# Substitutions in a minibinder against a universal stress protein

The target was a universal stress protein from Cyanobacteriota.

Target sequence: MSSTIQKILVALDHSEISDLVFEEVLTLASALNAKLMLVHVVSAEESISPRMMPTGSILGGYSEIASVSFERFREEWQAYIDRGIEMLQSRAKQAADLGVEAEYQQLSGGTGIQICEAAKTADADLIAIGRRGYSGFKEFIMGSVSNYVLHHAPCSVMVIHK

Starting binder sequence: SALDRALEKARGWPREQQLPFVYYLLGMTKEPDIKKMLRDFLERSKYMNDEEVFQEWKKLIRRVAKETKDPDVKKFLKEFIDWMLQ

Computed backbone of the complex, before any changes:
């Protein structure tokens, strides 16, 4: 038995919607006997969120960073990179535990562009993304990354929301 | 200059590392005109490709280094220069 969907690229970040995206796609991949390509595209806003935001507004709330050395800047950047890799590895293991083959990669650059390029390179049949990413708006509109992917993807796109 | 050489070496950084550098400066400085410069750049960067970000980032950091009177900012930039050129 085969289907037209054999490889699903899943765009993931550290947001709660990303947990839902992964759970739903893993269920789908298991049912379809499809493989996963898990992708984390690093983001400046995601990388700095642990240090700031007494008000929750990234644009105006970055006043809480204490004076820090350049060495600390380098260490925090590396820690953010490492956490992304750990997240990808953990989710690939969860997939493997359910018999779903999963590869992963971490990318940098324009998030929407990188998702579309990764899907093309992987020959993905489907891209799965959340309606909003880590930096999403508070309103009910589609995030800029999701909108870009819908207009430029080389394959079908599944947008998951709560 | 040493700053210019250090900035050019940061071409090897992805934009996702160059931008947090600016966020760190924004959090450090109490200088309103410097804060405005940094915030304006961060907003504009959303509409720039990687090369545009890098070129504007260099111009921004160069200007901050010239105009800042904040010793914490000066120290951070000196440490950046020293590390990049070692």
């Amino acid at each position: 038995m085969s289907s037209t969907i054999q490889k699903i690229l899943v765009a993931l970040d550290h947001s709660e919607i990303s947990d839902l995206v992964f759970e739903e796609v893993l269920t789908l991949a298991s049912a379809l006997n499809a493989k996963l390509m898990l992708v984390h595209v690093v983001s400046a806003e995601e990388s700095i969120s642990p240090r700031m935001m007494p008000t929750g507004s990234i644009l105006g709330g970055y006043s809480e960073i204490a004076s820090v050395s350049f060495e600390r800047f380098r260490e925090e950047w590396q820690a953010y990179i490492d956490r992304g890799i750990e997240m990808l590895q953990s989710r690939a293991k969860q997939a493997a535990d359910l018999g779903v083959e999963a590869e992963y990669q971490q990318l940098s650059g324009g998030t929407g562009i990188q998702i579309c390029e990764a899907a093309k390179t992987a020959d993905a049949d489907l891209i799965a993304i959340g309606r909003r990413g880590y930096s999403g708006f508070k309103e009910f509109i589609m995030g800029s990354v999701s909108n870009y992917v819908l207009h430029h993807a080389p394959c079908s796109v599944m947008v998951i929301h709560k | 200059s040493a700053l210019d050489r250090a900035l050019e070496k940061a071409r090897g950084w992805p934009r996702e590392q160059q931008l947090p550098f600016v966020y760190y400066l924004l959090g450090m400085t109490k200088e309103p005109d410097i804060k405005k410069m940094l915030r304006d750049f961060l907003e504009r960067s959303k509409y720039m490709n990687d090369e545009e970000v890098f070129q504007e980032w260099k111009k921004l950091i160069r200007r901050v280094a010239k105009e800042t009177k904040d010793p914490d900012v000066k120290k951070f930039l000196k440490e950046f220069i020293d590390w990049m050129l070692q």

Every structure and binding outcome described here was predicted by computation, and none was measured.

1. The first design carried Y24W, in the binder's second helix, and its predicted affinity was about the same as that of the starting sequence. Tyr24 had rested against the target's Arg51, Val68 and Phe73 and hydrogen-bonded to Glu76. Tryptophan lost that bond and the Arg51 contact, but it stayed against Glu76 and reached Met52 and Arg72. The broader ring may have made up for the missing hydroxyl. The starting sequence remained the parent sequence, on which the next design was built.

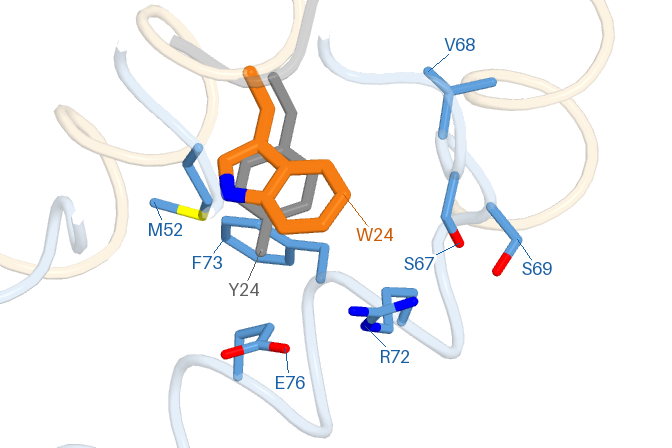
Y24W beside target Met52, Val68, Arg72, Phe73 and Glu76, with the old side chain in gray, the new one in orange and target residues in blue. In every panel, a dashed line is a polar contact in that particular model; the text follows the consensus of the predictions, so the two can differ.

2. E16R and Y24G, both in helix 2, together made predicted affinity fall sharply. Glu16 had sat among the target's Val42, Ser43, Trp77 and Ser108, hydrogen-bonding to the backbone of Gly109. The new complex could not be modelled reliably, so its contacts are unknown. Reversing a charge could have done the damage, as could replacing an interface ring with glycine, which also tends to destabilize helices. Neither substitution was kept.

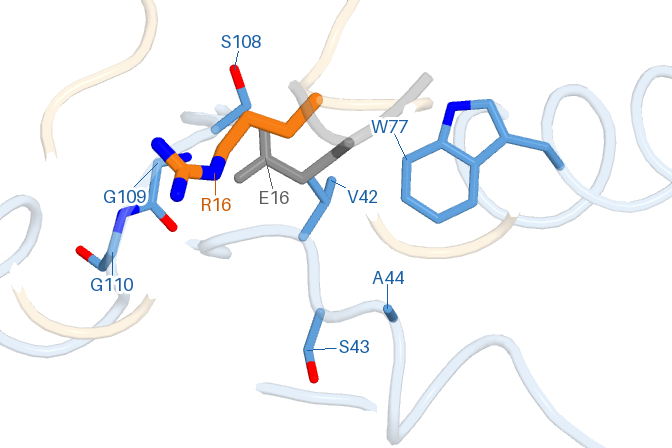
E16R with target Val42, Ser43, Trp77, Ser108 and Gly109.

3. With E16D alone, the binder was predicted to bind about as well as the parent sequence. Aspartate keeps the negative charge on a side chain one carbon shorter. It lost contact with the target's Ser43 but still met Val42 and Trp77, held the bond to the Gly109 backbone and added one to Ser108. Binder Tyr24 also gained target Ile48. The site apparently accepted either acid, and the parent sequence stood.

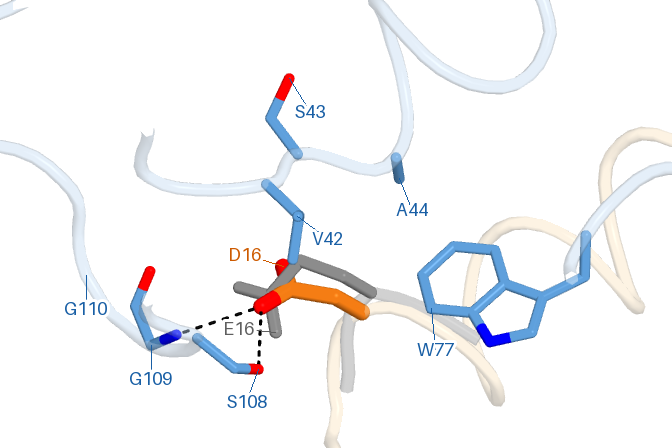
E16D among target Val42, Trp77, Ser108 and Gly109.

4. E79V, in helix 5, was expected to reduce affinity greatly. Glu79 had hydrogen-bonded to the backbone of the target's Phe70, which a valine side chain cannot do. No dependable bound structure emerged, so the cause is an inference: the bond may have anchored this helix, and valine's branched shape is also less suited to a helix. Glu79 was retained.

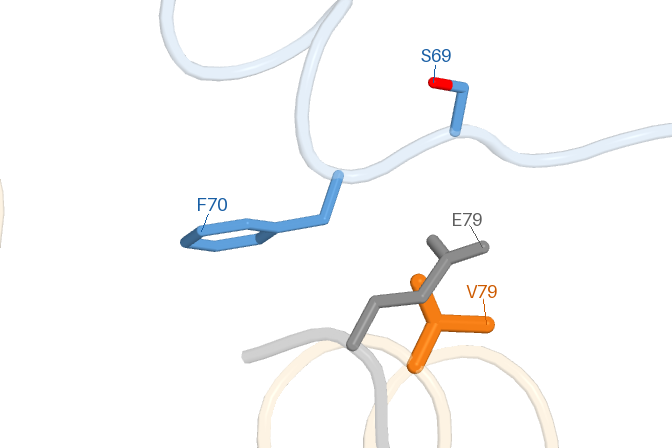
E79V next to target Ser69 and Phe70.

5. A design combining E16L in helix 2 with F76Y in helix 5 was predicted to bind worse. Leu16 left the site around the target's Val42 and Gly109, losing the backbone hydrogen bond, and lay against Phe73. Tyr76 kept target Ser69 and Phe70 but lost Phe73. New contacts elsewhere, including binder Pro20 with target Phe73, evidently did not compensate. The two effects could not be separated, and both substitutions were dropped.

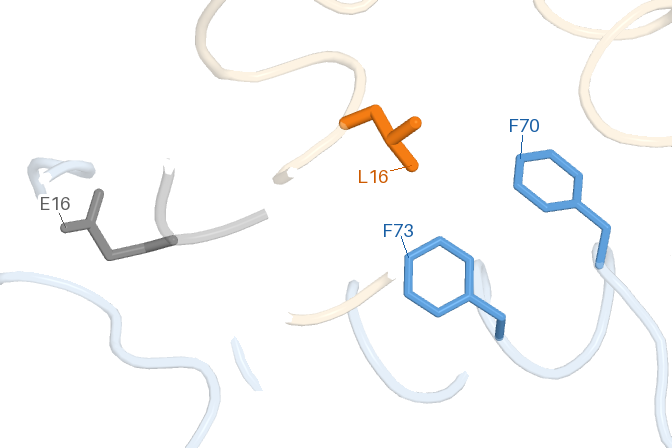
E16L near target Phe70 and Phe73, with the old binder laid onto the new pose.

6. Y23W, in helix 2, left predicted affinity essentially unchanged. Tyr23 had leaned on the target's Ile48, and tryptophan extended that contact to Glu45, Met53 and Ile58. Binder Pro14 and Tyr24 gained target Trp77 and Met52, respectively, but Tyr24 lost its hydrogen bond to target Glu76. The gains and the loss may have cancelled, a reminder that touching more of the target need not improve a design. The parent sequence was kept.

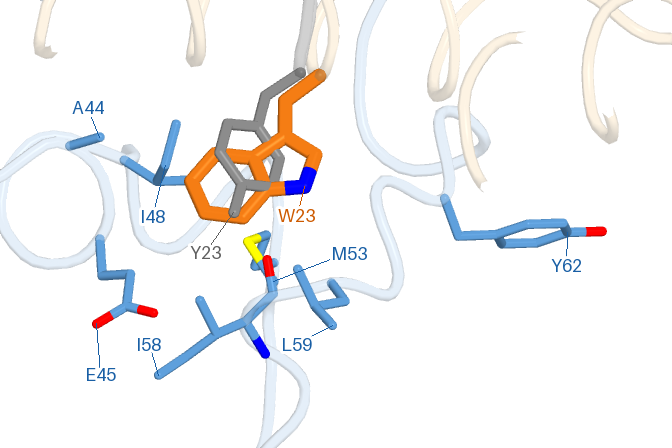
Y23W with target Glu45, Ile48, Met53 and Ile58.

7. The charge reversal D72K, in helix 5, was expected to make little difference to affinity. Asp72 had hydrogen-bonded to the target's Ser67, whereas lysine only grazed that residue. This bond seemed dispensable, perhaps because water can satisfy a loop serine about as well as the binder can. The substitution was not carried forward.

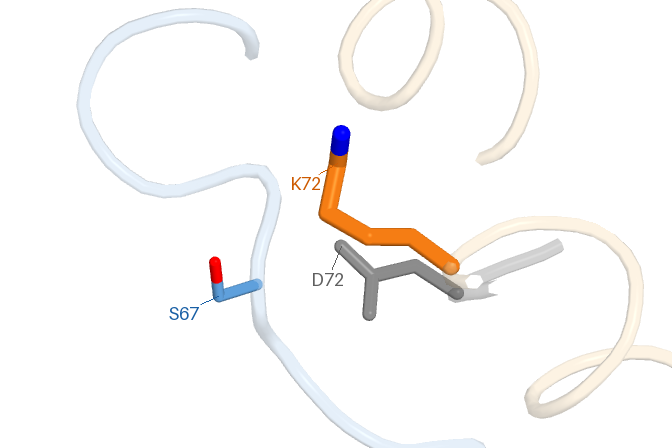
D72K beside target Ser67.

8. When F21L and G27S were made together in helix 2, predicted affinity fell. Phe21 had touched both Phe70 and Phe73 of the target, while leucine reached only Phe73, which binder Pro20 now also met. Position 27 merely brushed target Ser63 and Ile65, whether as glycine or serine. Losing the aromatic contact with Phe70 was the likelier cause, although this design did not isolate it. The pair was set aside.

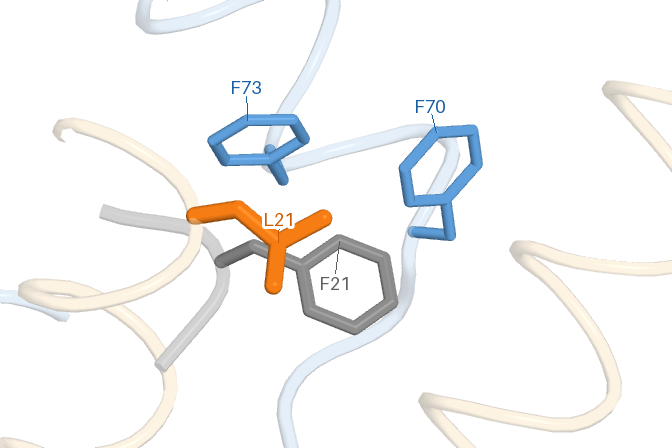
F21L with target Phe70 and Phe73.

9. E16T in helix 2, paired with E31D in a loop, was expected to enhance affinity. Of the target contacts made by Glu16, threonine kept only Val42, and the hydrogen bond to Gly109 disappeared. The neighbouring binder residue Arg15 came to rest against Gly109 instead. Position 31 had no lasting contact with the target before or after. These contacts do not readily explain the gain, and neither substitution can be credited alone. This design became the parent sequence.

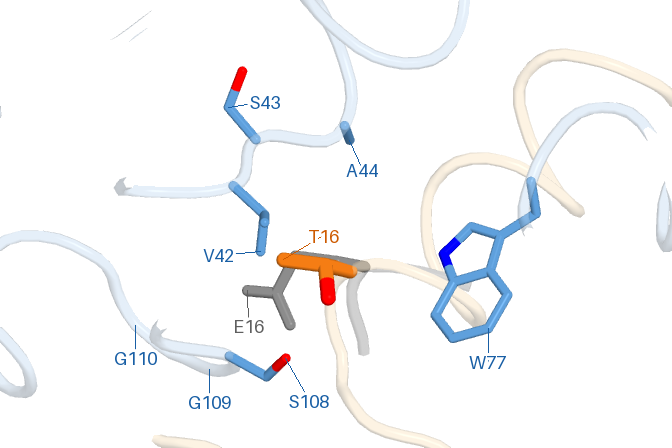
E16T with target Val42, Ser43, Trp77, Ser108 and Gly109.

10. With P20A, in helix 2, predicted affinity rose above that of the new parent sequence. There Pro20 had contacted the target's Ala44 and Trp77. Alanine kept only Trp77, and binder Leu19 also drew away from Ala44. However, hydrogen bonds formed from binder Thr16 to target Ser108 and from binder Gln17 to target Trp77. Proline lacks the backbone NH that a regular helix uses, so alanine may have let the preceding turn settle into a better position. P20A was carried forward.

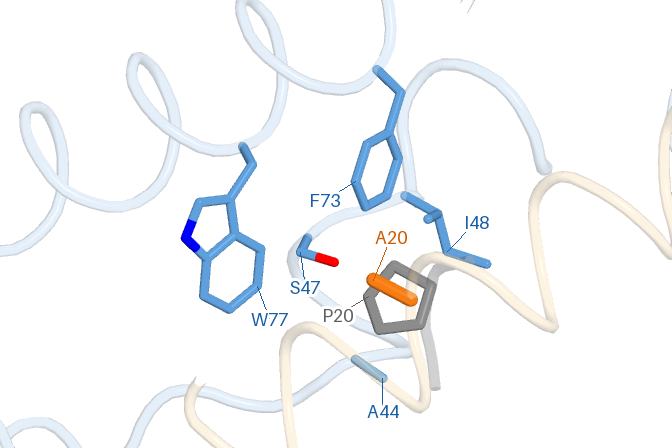
P20A near target Ala44, Ile48, Phe73 and Trp77.

11. The next design carried T16L and was predicted to bind far worse. Thr16 had nestled among the target's Val42, Ser43, Ala44 and Trp77 while hydrogen-bonding to Ser108. Leucine touched only Val42 and Gly109 and had no polar group to offer. A site lined with serines and backbone groups probably suited a purely hydrophobic side chain poorly, in keeping with design 5. The parent sequence was unchanged.

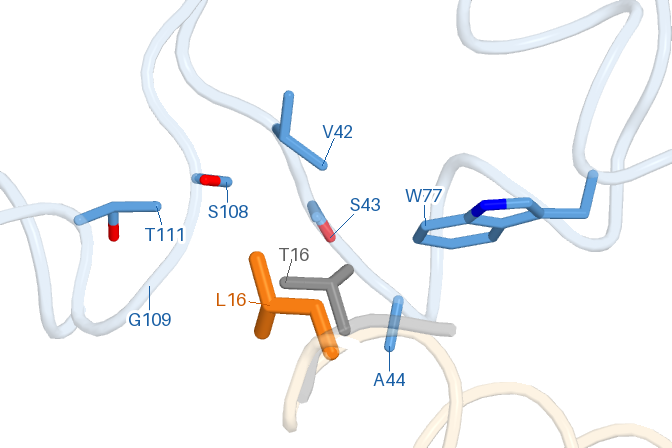
T16L among target Val42, Ala44, Trp77, Ser108 and Gly109.

12. M28Y, in helix 2, brought a steep fall in predicted affinity. Met28 had only skimmed the target's Val68. Tyrosine pressed against it more fully, but the binder shifted on the target, separating binder Gln17 from target Phe73 and breaking the bond from binder Tyr24 to target Glu76. The bulky, rigid ring may have won its local contact by displacing more useful ones. Met28 stayed.

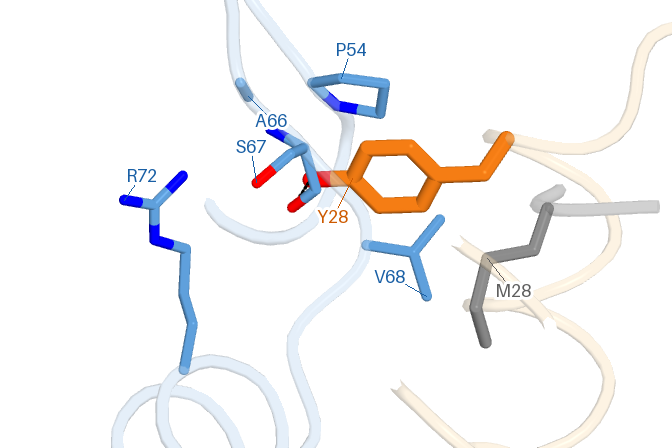
M28Y beside target Ser67, Val68 and Arg72.

13. L19Y in helix 2, together with F76Y and E79I in helix 5, was expected to reduce affinity severely. In the parent sequence, Leu19 had lightly touched the target's Ala44, Phe76 had lain against Ser69, Phe70 and Phe73, and Glu79 had bonded to the Phe70 backbone. The new binder could not be placed with confidence. Losing Glu79 was a plausible cause given design 4, though either tyrosine could have contributed. None was adopted.

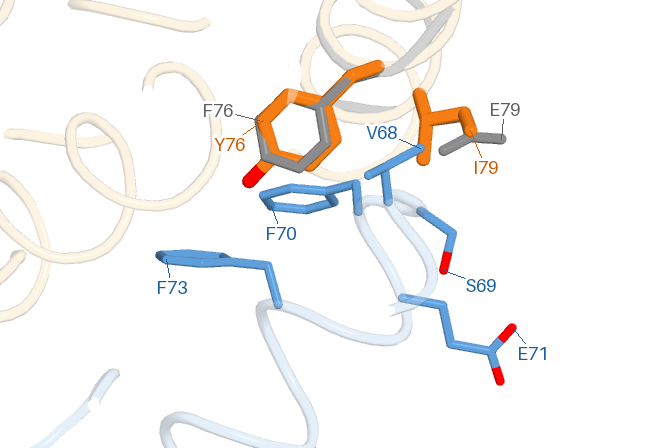
F76Y and E79I near target Ser69, Phe70 and Phe73, with the variant laid onto the earlier design's pose.

14. T16E and Y24W in helix 2, together with W83Y in helix 5, gave a design predicted to bind better. The restored Glu16 touched the target's Val42 and Ser43 and hydrogen-bonded to the Ala44 backbone, in place of threonine's bond to Ser108. Trp24 lay against target Arg72, Phe73 and Glu76, giving up Ile48, Arg51 and the bond to Glu76. Tyr83 kept tryptophan's contacts with target Phe70 and Arg74, and binder Ala20 gained target Phe73. Y24W had been neutral in design 1, so the benefit may have come from the other substitutions or from the changed context. All three entered the parent sequence.

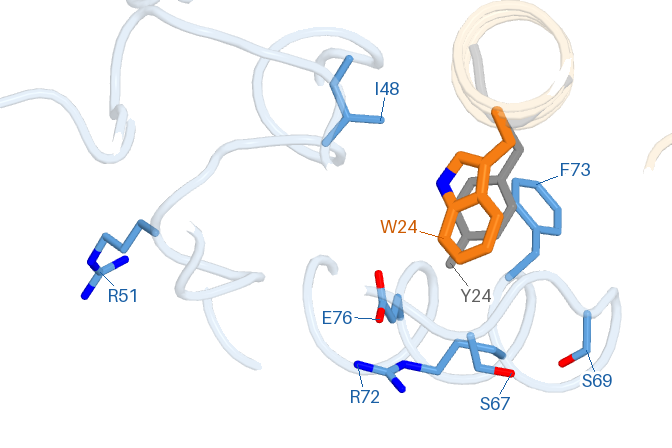
Y24W with target Ile48, Arg51, Arg72, Phe73 and Glu76.

15. F21D, in helix 2, lowered predicted affinity. Like leucine in design 8, aspartate kept contact with the target's Phe73 but lost Phe70. It also put a charge beside nonpolar rings, where shedding water is costly. Both results suggested that this position needed a side chain large enough to span the two phenylalanines. Phe21 was retained.

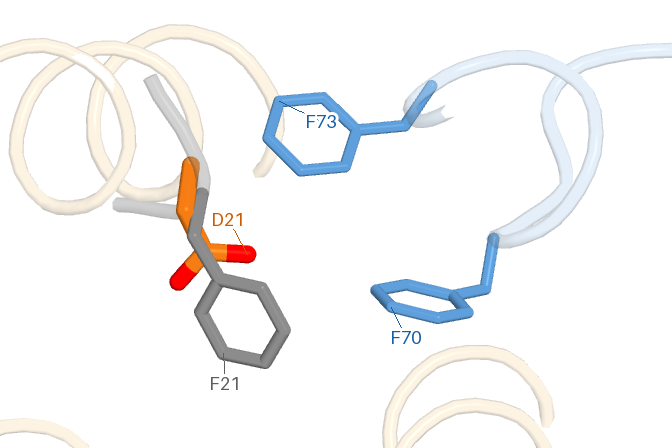
F21D beside target Phe70 and Phe73.

16. With E16D in helix 2 and K75Y in helix 5, predicted affinity held roughly steady. Asp16 preserved the contacts with the target's Val42 and Ser43 and the bond to the Ala44 backbone, and it also nestled against Ala44. Lys75 had scarcely reached target Val68, and tyrosine found no stable partner. The two acids again looked interchangeable, while position 75 seemed peripheral. The parent sequence stood.

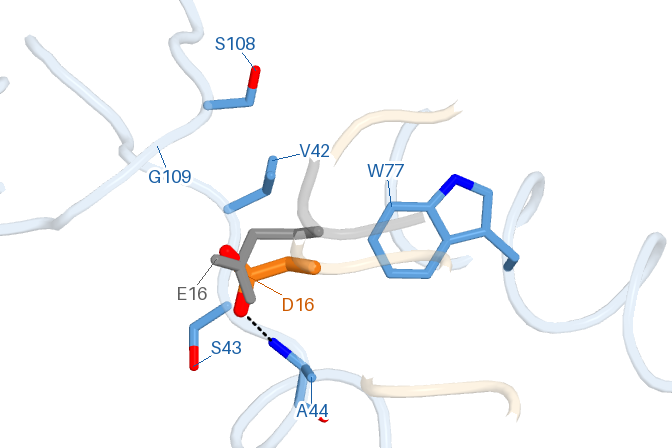
E16D with target Val42, Ser43 and Ala44.

17. Combining F21Q in helix 2 with E79Y in helix 5 gave a design predicted to bind much worse. Both original residues had engaged the target's Phe70, Phe21 through its ring and Glu79 through a hydrogen bond to the target backbone. The modelled complex was too uncertain to reveal new contacts. Substituting either position alone had already been unfavorable, so both losses may have mattered. Neither substitution was kept.

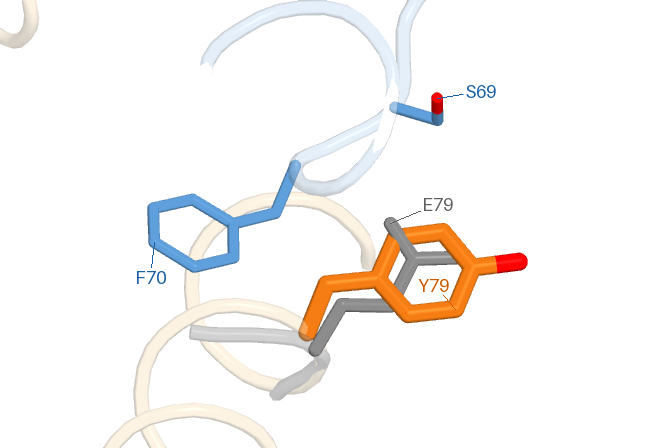
E79Y near target Ser69 and Phe70, with the variant laid onto the earlier design's pose.

18. A2E in helix 1 and W13Y in the loop before helix 2 were expected to leave affinity much as it was. Position 2 made no persistent target contact in either form. Trp13 had rested on the target's Phe70 and Phe73, whereas tyrosine only brushed Phe70 and Arg74. Binder Glu79 gained target Ser69. The loop's contact may have been of minor importance, or its loss may have been offset. These substitutions were not adopted.

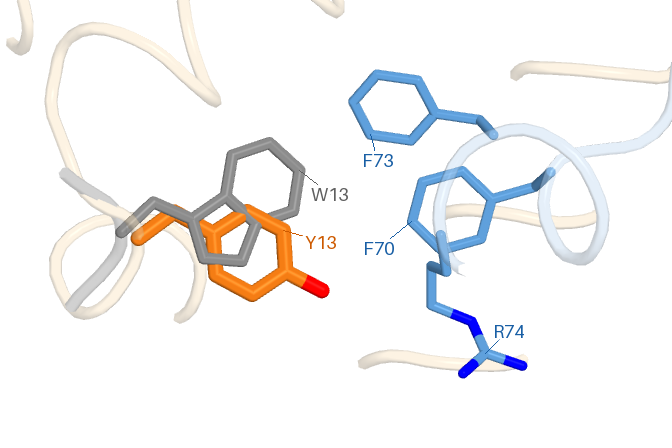
W13Y with target Phe70, Phe73 and Arg74.

The best design overall was design 14, which was predicted to bind far better than the starting sequence and had a confidently modelled interface. It differed from the start by P20A, Y24W, E31D and W83Y, since position 16 had returned to glutamate.

Final binder sequence: SALDRALEKARGWPREQQLAFVYWLLGMTKDPDIKKMLRDFLERSKYMNDEEVFQEWKKLIRRVAKETKDPDVKKFLKEFIDYMLQ

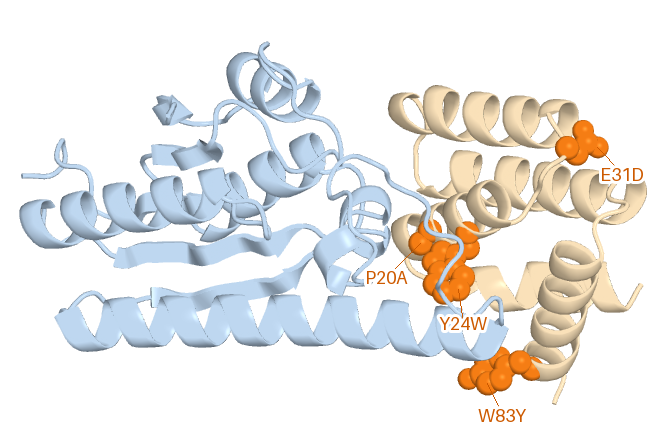
The whole final complex, with the target in pale blue, the binder in pale orange and side chains that differ from the start as orange spheres.

The predictions favored a binder that surrounded the target's Phe70 and Phe73 with aromatic side chains from helices 2 and 5. Binder Phe21 and Phe76 each met both rings, Phe80 and Tyr83 met Phe70, and Trp24 met Phe73. The evidence was clearest for phenylalanine at 21, since Phe76 was changed only in combinations and Phe80 was never varied. Either tyrosine or tryptophan served at 24 and 83. At 20, alanine was preferred to proline, and it lay beside target Trp77, to which binder Gln17 hydrogen-bonded.

Around this nonpolar centre, the predictions favored glutamate at binder position 79, bonded to the target's Phe70 backbone, and an acidic or small polar residue at 16 (glutamate, aspartate or threonine), facing target Val42 to Ala44. They argued against leucine at 16, smaller nonaromatic residues at 21, tyrosine at 28 and giving up Glu79, and also against Arg16 combined with Gly24. Enlarging the ring at 23 or removing the hydrogen bond at 72 made little predicted difference.